The binder covered a surface of a bacterial DUF4864 domain-containing protein formed by largely hydrophobic β-strands and the helices and loops beside them. All structures and binding outcomes here were computed, and none was measured experimentally.

Target sequence: MNITNSDAIAIRYVIERQLEAFQRDDTLGAFAFASPGIQTQFRTAENFMEMVRVSYPAVYRPRSVLFQNIINIHGKITQPVLLLGPDGVPVKALYVMERQPDITWKINGCVLLPVEAEFN

Starting binder (75 residues): MTVKEAFKYVDEELKKDPSGAFDAVLSLLDFIKDSDDNNEELKEILKESLEYRKKKHGIEEGAKLLVEQAKIFFD

Predicted starting complex, target first:
């Protein structure tokens, strides 16, 4: 599936709004951007938020955020984002995006990677 | 064995014996690589993510988190 410029804008909007919701500790707001599958998995916004606090600290409290170009990994539309975590360590977040029947986008998952040092 | 069945097996083993979590995940990554040539990029991404998770959360918790991330790619 090809991604249009408007899709890229919508995907970035969704991720930015969820990151802002984490900053405000807006538990329901942050949960609303998660896909139906993620919502079913965690059952409550509170469970989801606790998981993010524990397992995704760079997403919960990034010091900086830099979007990269959208890519396709294993058939999934993926938005890479460079995050600077609260400990000052950079991380690459791969947001796996899911298009909804109403043509909106939700976050279906996030994979964290170390930032590559190919340019030492 | 399918990739979905391999995930289920690893989830059950991690619940029974978390001390073997790292070895279970390494076996899963090898299974994913061997199941289809199209999985090489994904395997490398997951391997890099495993190193991040081990460093951040330790071997046992890091392995559990890696498995959950990997499931995103395999309905």
């Amino acid at each position: 599936m090809n991604i249009t410029n408007s899709d890229a804008i919508a995907i970035r909007y969704v991720i930015e709004r969820q990151l802002e919701a984490f900053q405000r500790d807006d538990t329901l707001g942050a949960f609303a951007f998660a896909s139906p599958g993620i919502q079913t998995q965690f059952r409550t916004a509170e469970n989801f938020m606790e998981m993010v606090r524990v397992s995704y600290p760079a997403v919960y409290r990034p010091r900086s955020v830099l979007f990269q170009n959208i890519i396709n990994i294993h058939g999934k539309i993926t938005q890479p984002v460079l995050l600077l975590g609260p400990d000052g360590v950079p991380v690459k977040a791969l947001y796996v995006m899911e298009r909804q029947p109403d043509i909106t986008w939700k976050i279906n998952g996030c994979v964290l990677l170390p930032v590559e040092a190919e340019f030492n | 064995m399918t990739v979905k069945e391999a995930f289920k097996y690893v989830d059950e083993e991690l619940k029974k014996d978390p001390s073997g979590a790292f070895d279970a995940v390494l076996s899963l990554l090898d299974f994913i690589k061997d199941s289809d040539d199209n999985n090489e990029e994904l395997k490398e991404i997951l391997k890099e993510s495993l190193e991040y998770r081990k460093k951040k959360h330790g071997i046992e918790e890091g392995a559990k988190l890696l498995v959950e991330q990997a499931k995103i790619f395999f309905d």

The binder met this surface mainly through helices 3 and 4. Every mutation was made in the binder, and each mutant was built from and compared with the working design, the best up to that point.

## Mutant 1

Glu48→Thr with Phe73→Met lowered predicted affinity sharply. Glu48 in helix 3 had only grazed the target, whereas Phe73 in helix 4 had rested against target Ile73, Lys76, Val96 and Val111. Flexible methionine may have filled that site poorly, but the mutant could not be placed reliably.

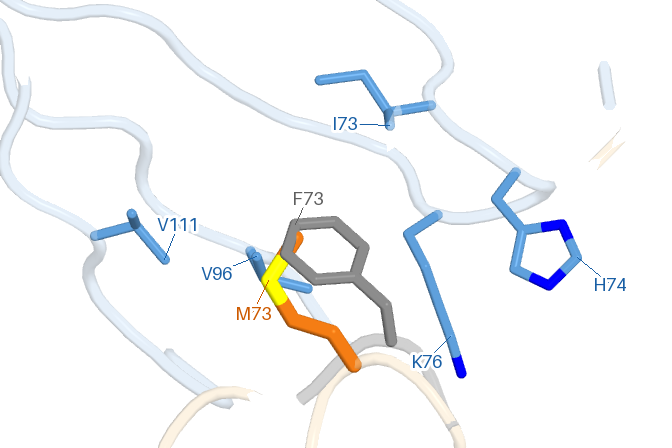
Phe73→Met beside target Ile73, Val96 and Val111, with the old side chain gray, the new one orange and target residues blue. Dashes in these pictures mark polar contacts in a single prediction; a bond that most other predictions lack is treated as absent in the text.

## Mutant 2

With Glu41→Arg and Leu42→Asn, both in helix 3, predicted affinity fell steeply. No dependable complex emerged. Glu41 had been marginal, but Leu42 had lain against target His74, a contact that polar asparagine might not sustain.

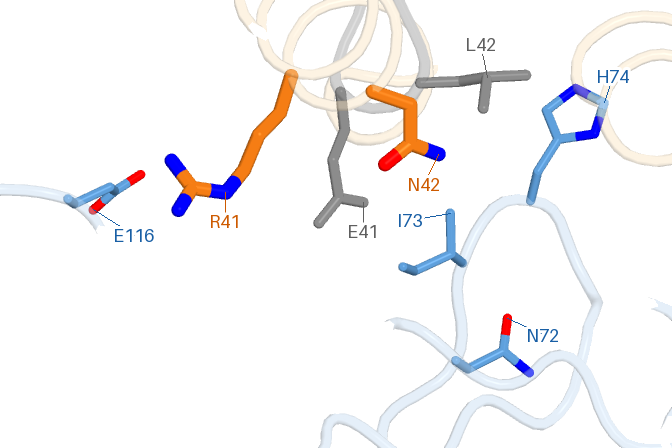
Glu41→Arg and Leu42→Asn, overlaid on the earlier pose, near target Asn72, His74 and Glu116.

## Mutant 3

Asn38→Gly and Lys43→Tyr raised predicted affinity greatly, and this mutant became the working design. Neither helix 3 position touched the target consistently before or after, so the contacts did not explain the gain.

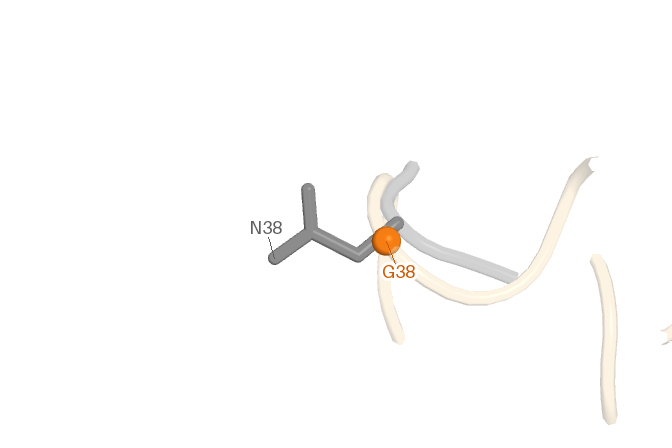
Asn38→Gly, with no target residue near enough to draw.

## Mutant 4

Phe73→Tyr and Asp75→Pro left predicted affinity about level, and were not kept. Tyrosine stayed against target Ile73, His74 and Lys76, but lost Val96, Val111 and the backbone hydrogen bond to His74. Proline removed the salt bridge from the binder's terminus to target Lys76, which was apparently dispensable in this pairing.

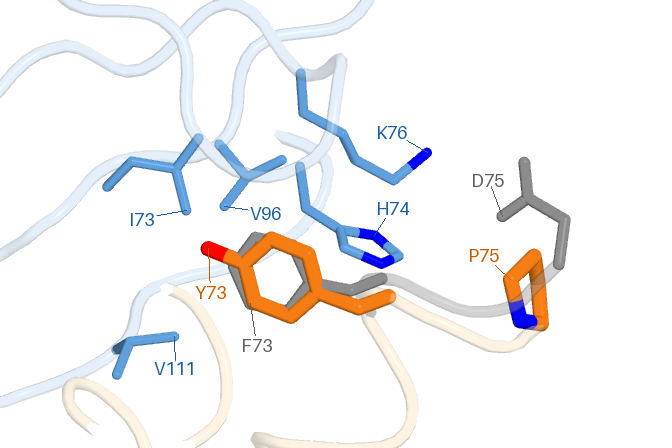
Phe73→Tyr and Asp75→Pro near target Ile73, His74 and Lys76.

## Mutant 5

A large fall in predicted affinity followed Glu48→Ile and His57→Tyr. His57, in the loop after helix 3, had leaned on target Ser55, and Glu48 had brushed target Leu113 and Pro114. The mutant's placement was too uncertain to reveal a cause.

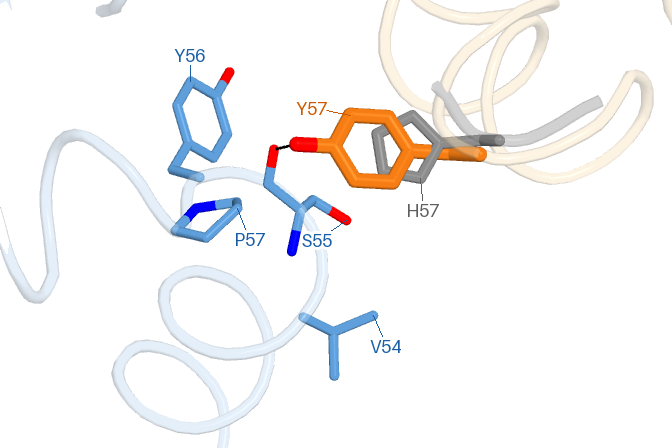
His57→Tyr near target Val54, Ser55 and Tyr56.

## Mutant 6

Ile45→Trp and Arg53→Met, both in helix 3, cut predicted affinity heavily. No reliable pose remained. Tryptophan may have crowded the site where Ile45 had met target Ile73, Leu94 and Leu113, and methionine could not replace arginine's hydrogen bonds to target Tyr56 and the Ser55 backbone.

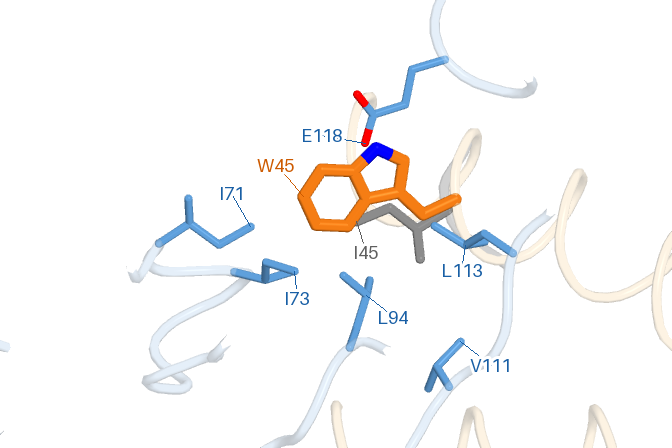
Ile45→Trp near target Ile73, Leu94 and Leu113.

## Mutant 7

Predicted affinity dropped far with Tyr52→Trp and Asp75→Asn. The larger ring in helix 3 kept target Val91 and Leu112 and added Leu113 and Pro114. However, neutral asparagine lost the bridge to target Lys76, and binder His57 left target Ser55. Wider hydrophobic coverage thus did not ensure a gain.

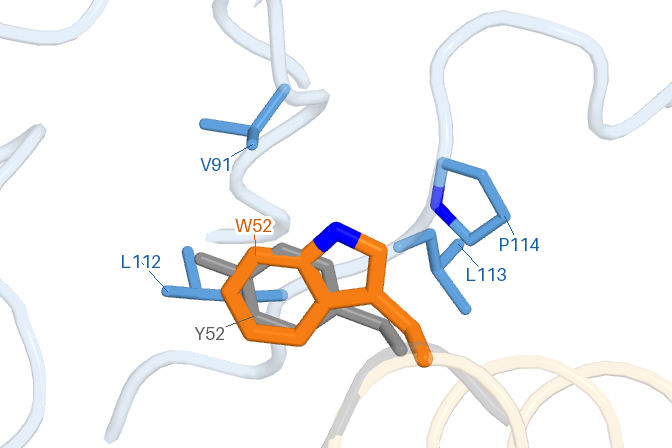
Tyr52→Trp against target Val91, Leu112, Leu113 and Pro114.

## Mutant 8

Phe73→Tyr with Asp75→Ala reduced predicted affinity. Tyrosine again missed the target valines and the Lys76 bridge was gone, but now binder Asn39 and Phe74 also released target His74. Only residue 75 differed from mutant 4, suggesting that rigid proline held the terminus better than alanine.

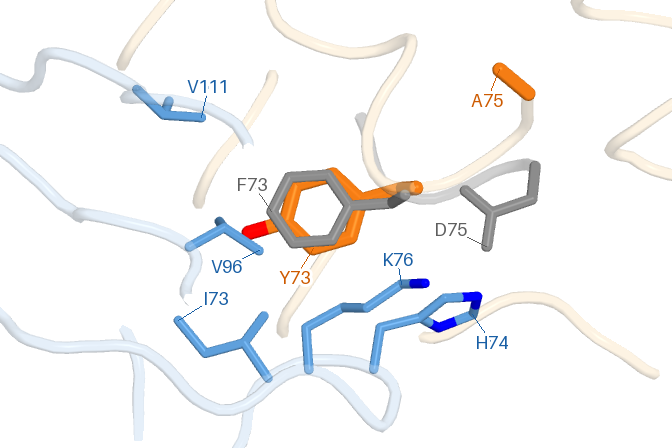
Phe73→Tyr and Asp75→Ala near target Ile73, His74 and Lys76.

## Mutant 9

Asn39→Lys and Ile72→Tyr sent predicted affinity far lower. In helix 4, tyrosine gave up target Val96, reached Ile38 and Asn108, and hydrogen-bonded to Gln41. In helix 3, lysine lost asparagine's hydrogen bond to target His74, and binder Phe73 lost its own. The new contacts seemingly failed to compensate.

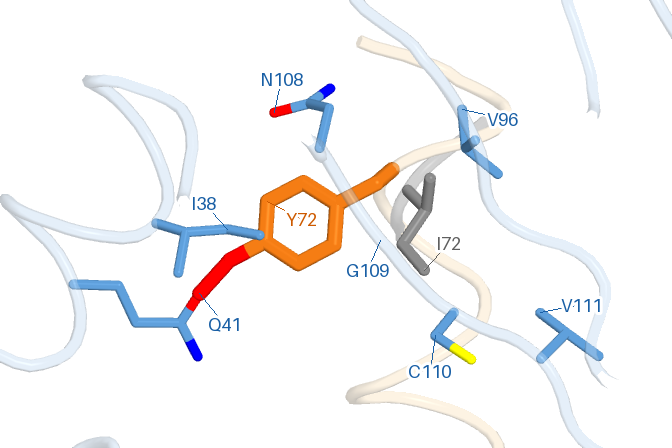
Ile72→Tyr near target Ile38, Gln41, Val96 and Asn108.

## Mutant 10

Leu42→Gln and Asp75→Trp brought a severe fall in predicted affinity. The complex could not be modelled with confidence. A polar group had replaced the leucine against target His74, and a bulky ring the charge paired with target Lys76; either could have contributed.

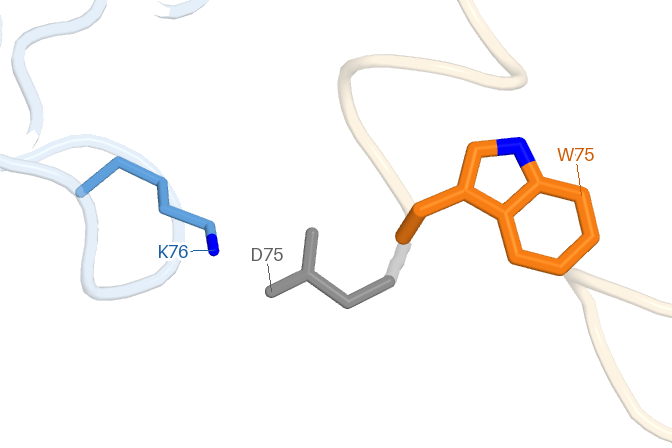
Asp75→Trp, overlaid on the earlier pose, beside target Lys76.

## Mutant 11

For Glu48→Asp with Phe73→Ile, predicted affinity fell markedly. Aspartate lay near target Glu116, a likely repulsion, while the shorter, branched isoleucine retained only target Val96. Helix 4 loosened elsewhere too, with Gln69 losing its hydrogen bond to the target Leu112 backbone.

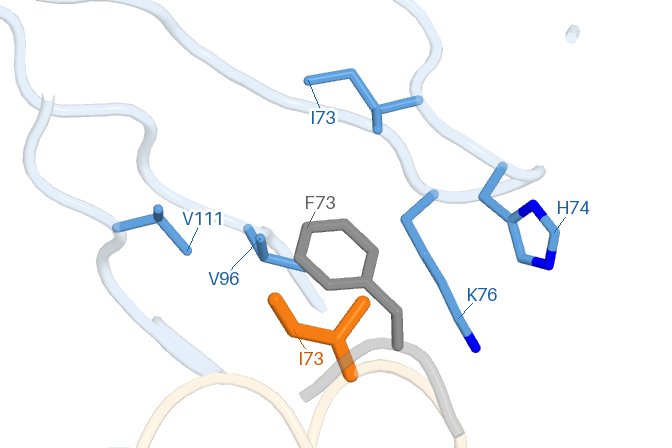
Phe73→Ile near target Ile73, Val96 and Val111.

## Mutant 12

Gly38→Thr and Phe74→Leu lowered predicted affinity considerably. Threonine merely skimmed target His74, and leucine, at the end of helix 4, lost the contact that phenylalanine had made with it. A flat ring may suit that histidine better, although Gly38 was lost at the same time.

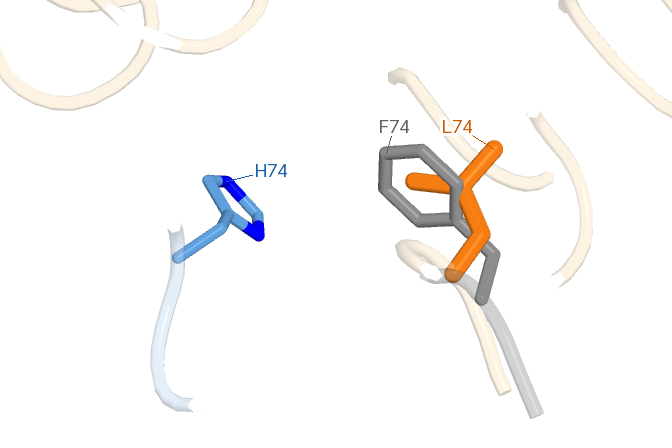
Phe74→Leu near target His74.

## Mutant 13

Predicted affinity rose with Gly58→His and Gln69→Asn, giving a new working design. Loop residue 58 made no lasting contact in either form. In helix 4, the shorter amide stayed on target Val111 but exchanged a hydrogen bond to the Leu112 backbone for bonds to Tyr56 and the Cys110 backbone. Binder Leu65 moved from target Ser55 to Met51, and binder Glu68 met target Gln41. This reseating plausibly helped, though neither mutation was tested alone.

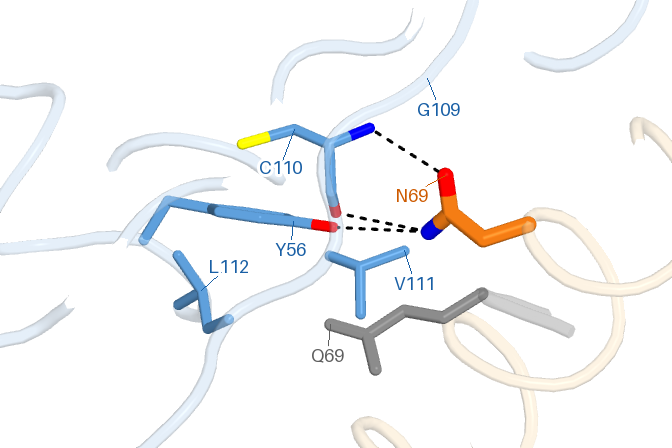
Gln69→Asn near target Tyr56, Cys110, Val111 and Leu112.

## Mutant 14

Leu42→Phe and Glu68→Phe caused a large drop in predicted affinity. Phe68 in helix 4 kept target Gln41 and added Ile38, but Phe42 lost target His74, and binder Ile45 left target Leu113. Hydrophobicity alone appeared insufficient at position 42.

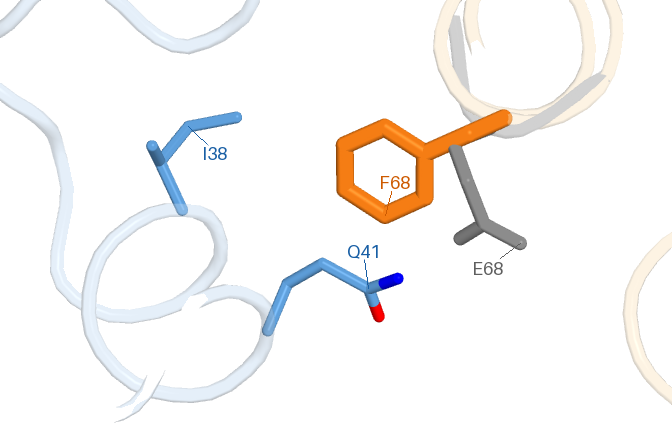
Glu68→Phe beside target Ile38 and Gln41.

## Mutant 15

With Glu41→Asp and Glu61→Ile, predicted affinity was essentially unchanged, and the working design stood. Aspartate lost faint contacts with target Asn72 and Asn120, while isoleucine in helix 4 only grazed target Val54 and Ser55. Both positions seemed peripheral.

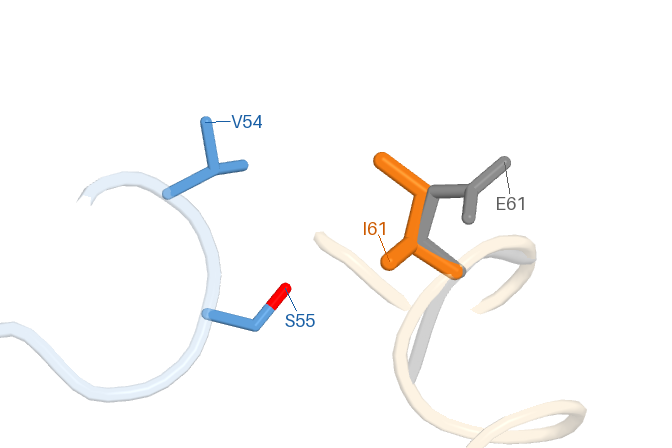
Glu61→Ile near target Val54 and Ser55.

## Mutant 16

Glu48→Ala and His58→Gly decreased predicted affinity. Alanine settled on target Leu113, which binder Ile45 left, and binder Leu65 and Glu68 lost target Met51 and Gln41. These losses occurred with Asn69 still present, so His58 or Glu48 may have supported the pose indirectly.

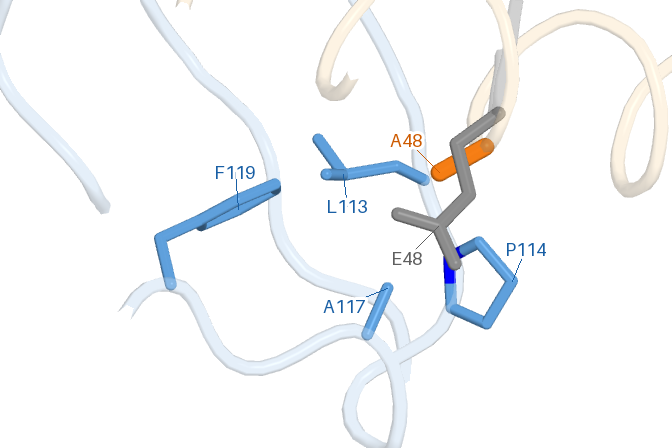
Glu48→Ala near target Leu113, Pro114 and Ala117.

## What the predictions favored

The best design was mutant 13, carrying Asn38→Gly, Lys43→Tyr, Gly58→His and Gln69→Asn. Its modelled interface was confident, and its predicted affinity far exceeded that of the starting binder.

Final sequence: MTVKEAFKYVDEELKKDPSGAFDAVLSLLDFIKDSDDGNEELYEILKESLEYRKKKHHIEEGAKLLVENAKIFFD

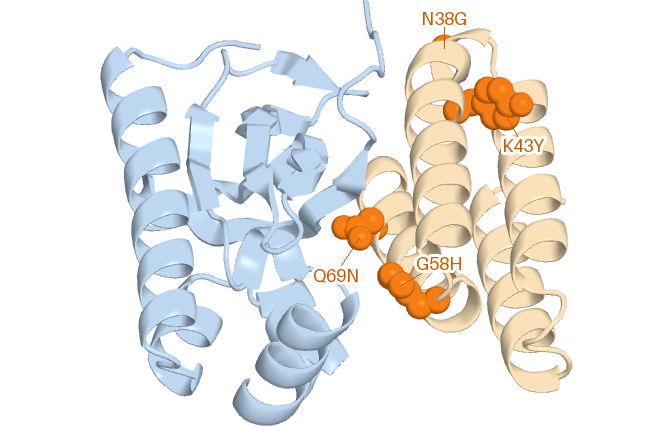
The final complex, with the target pale blue, the binder pale orange and side chains differing from the start as orange spheres.

The predictions favored closely fitted hydrophobic side chains on the target's strands: binder Ile45 on Ile73 and Leu113, Tyr52 on Val91 and Leu112, and Phe73 on Ile73 and Val96. Target His74 was best served by binder Asn39, Leu42, Phe74 and the Phe73 backbone together.

Polar groups completed the modelled interface. The short amide of binder Asn69 bonded to target Tyr56 and Cys110, while binder Ser49 and Arg53 bonded to the target backbone at Leu112 and Ser55. Binder Lys56 paired with target Asp87, and binder Asp75 with target Lys76, although proline was tolerated at 75. The pairs Gly38/Tyr43 and His58/Asn69 were worth keeping intact.

Because mutations came in pairs, the cautions are inferences. The predictions argued against polar or aromatic replacements for binder Leu42, larger rings at 45, 52 or 72, non-aromatic residues at 73 or 74, and replacing Glu48, particularly with an aspartate near target Glu116.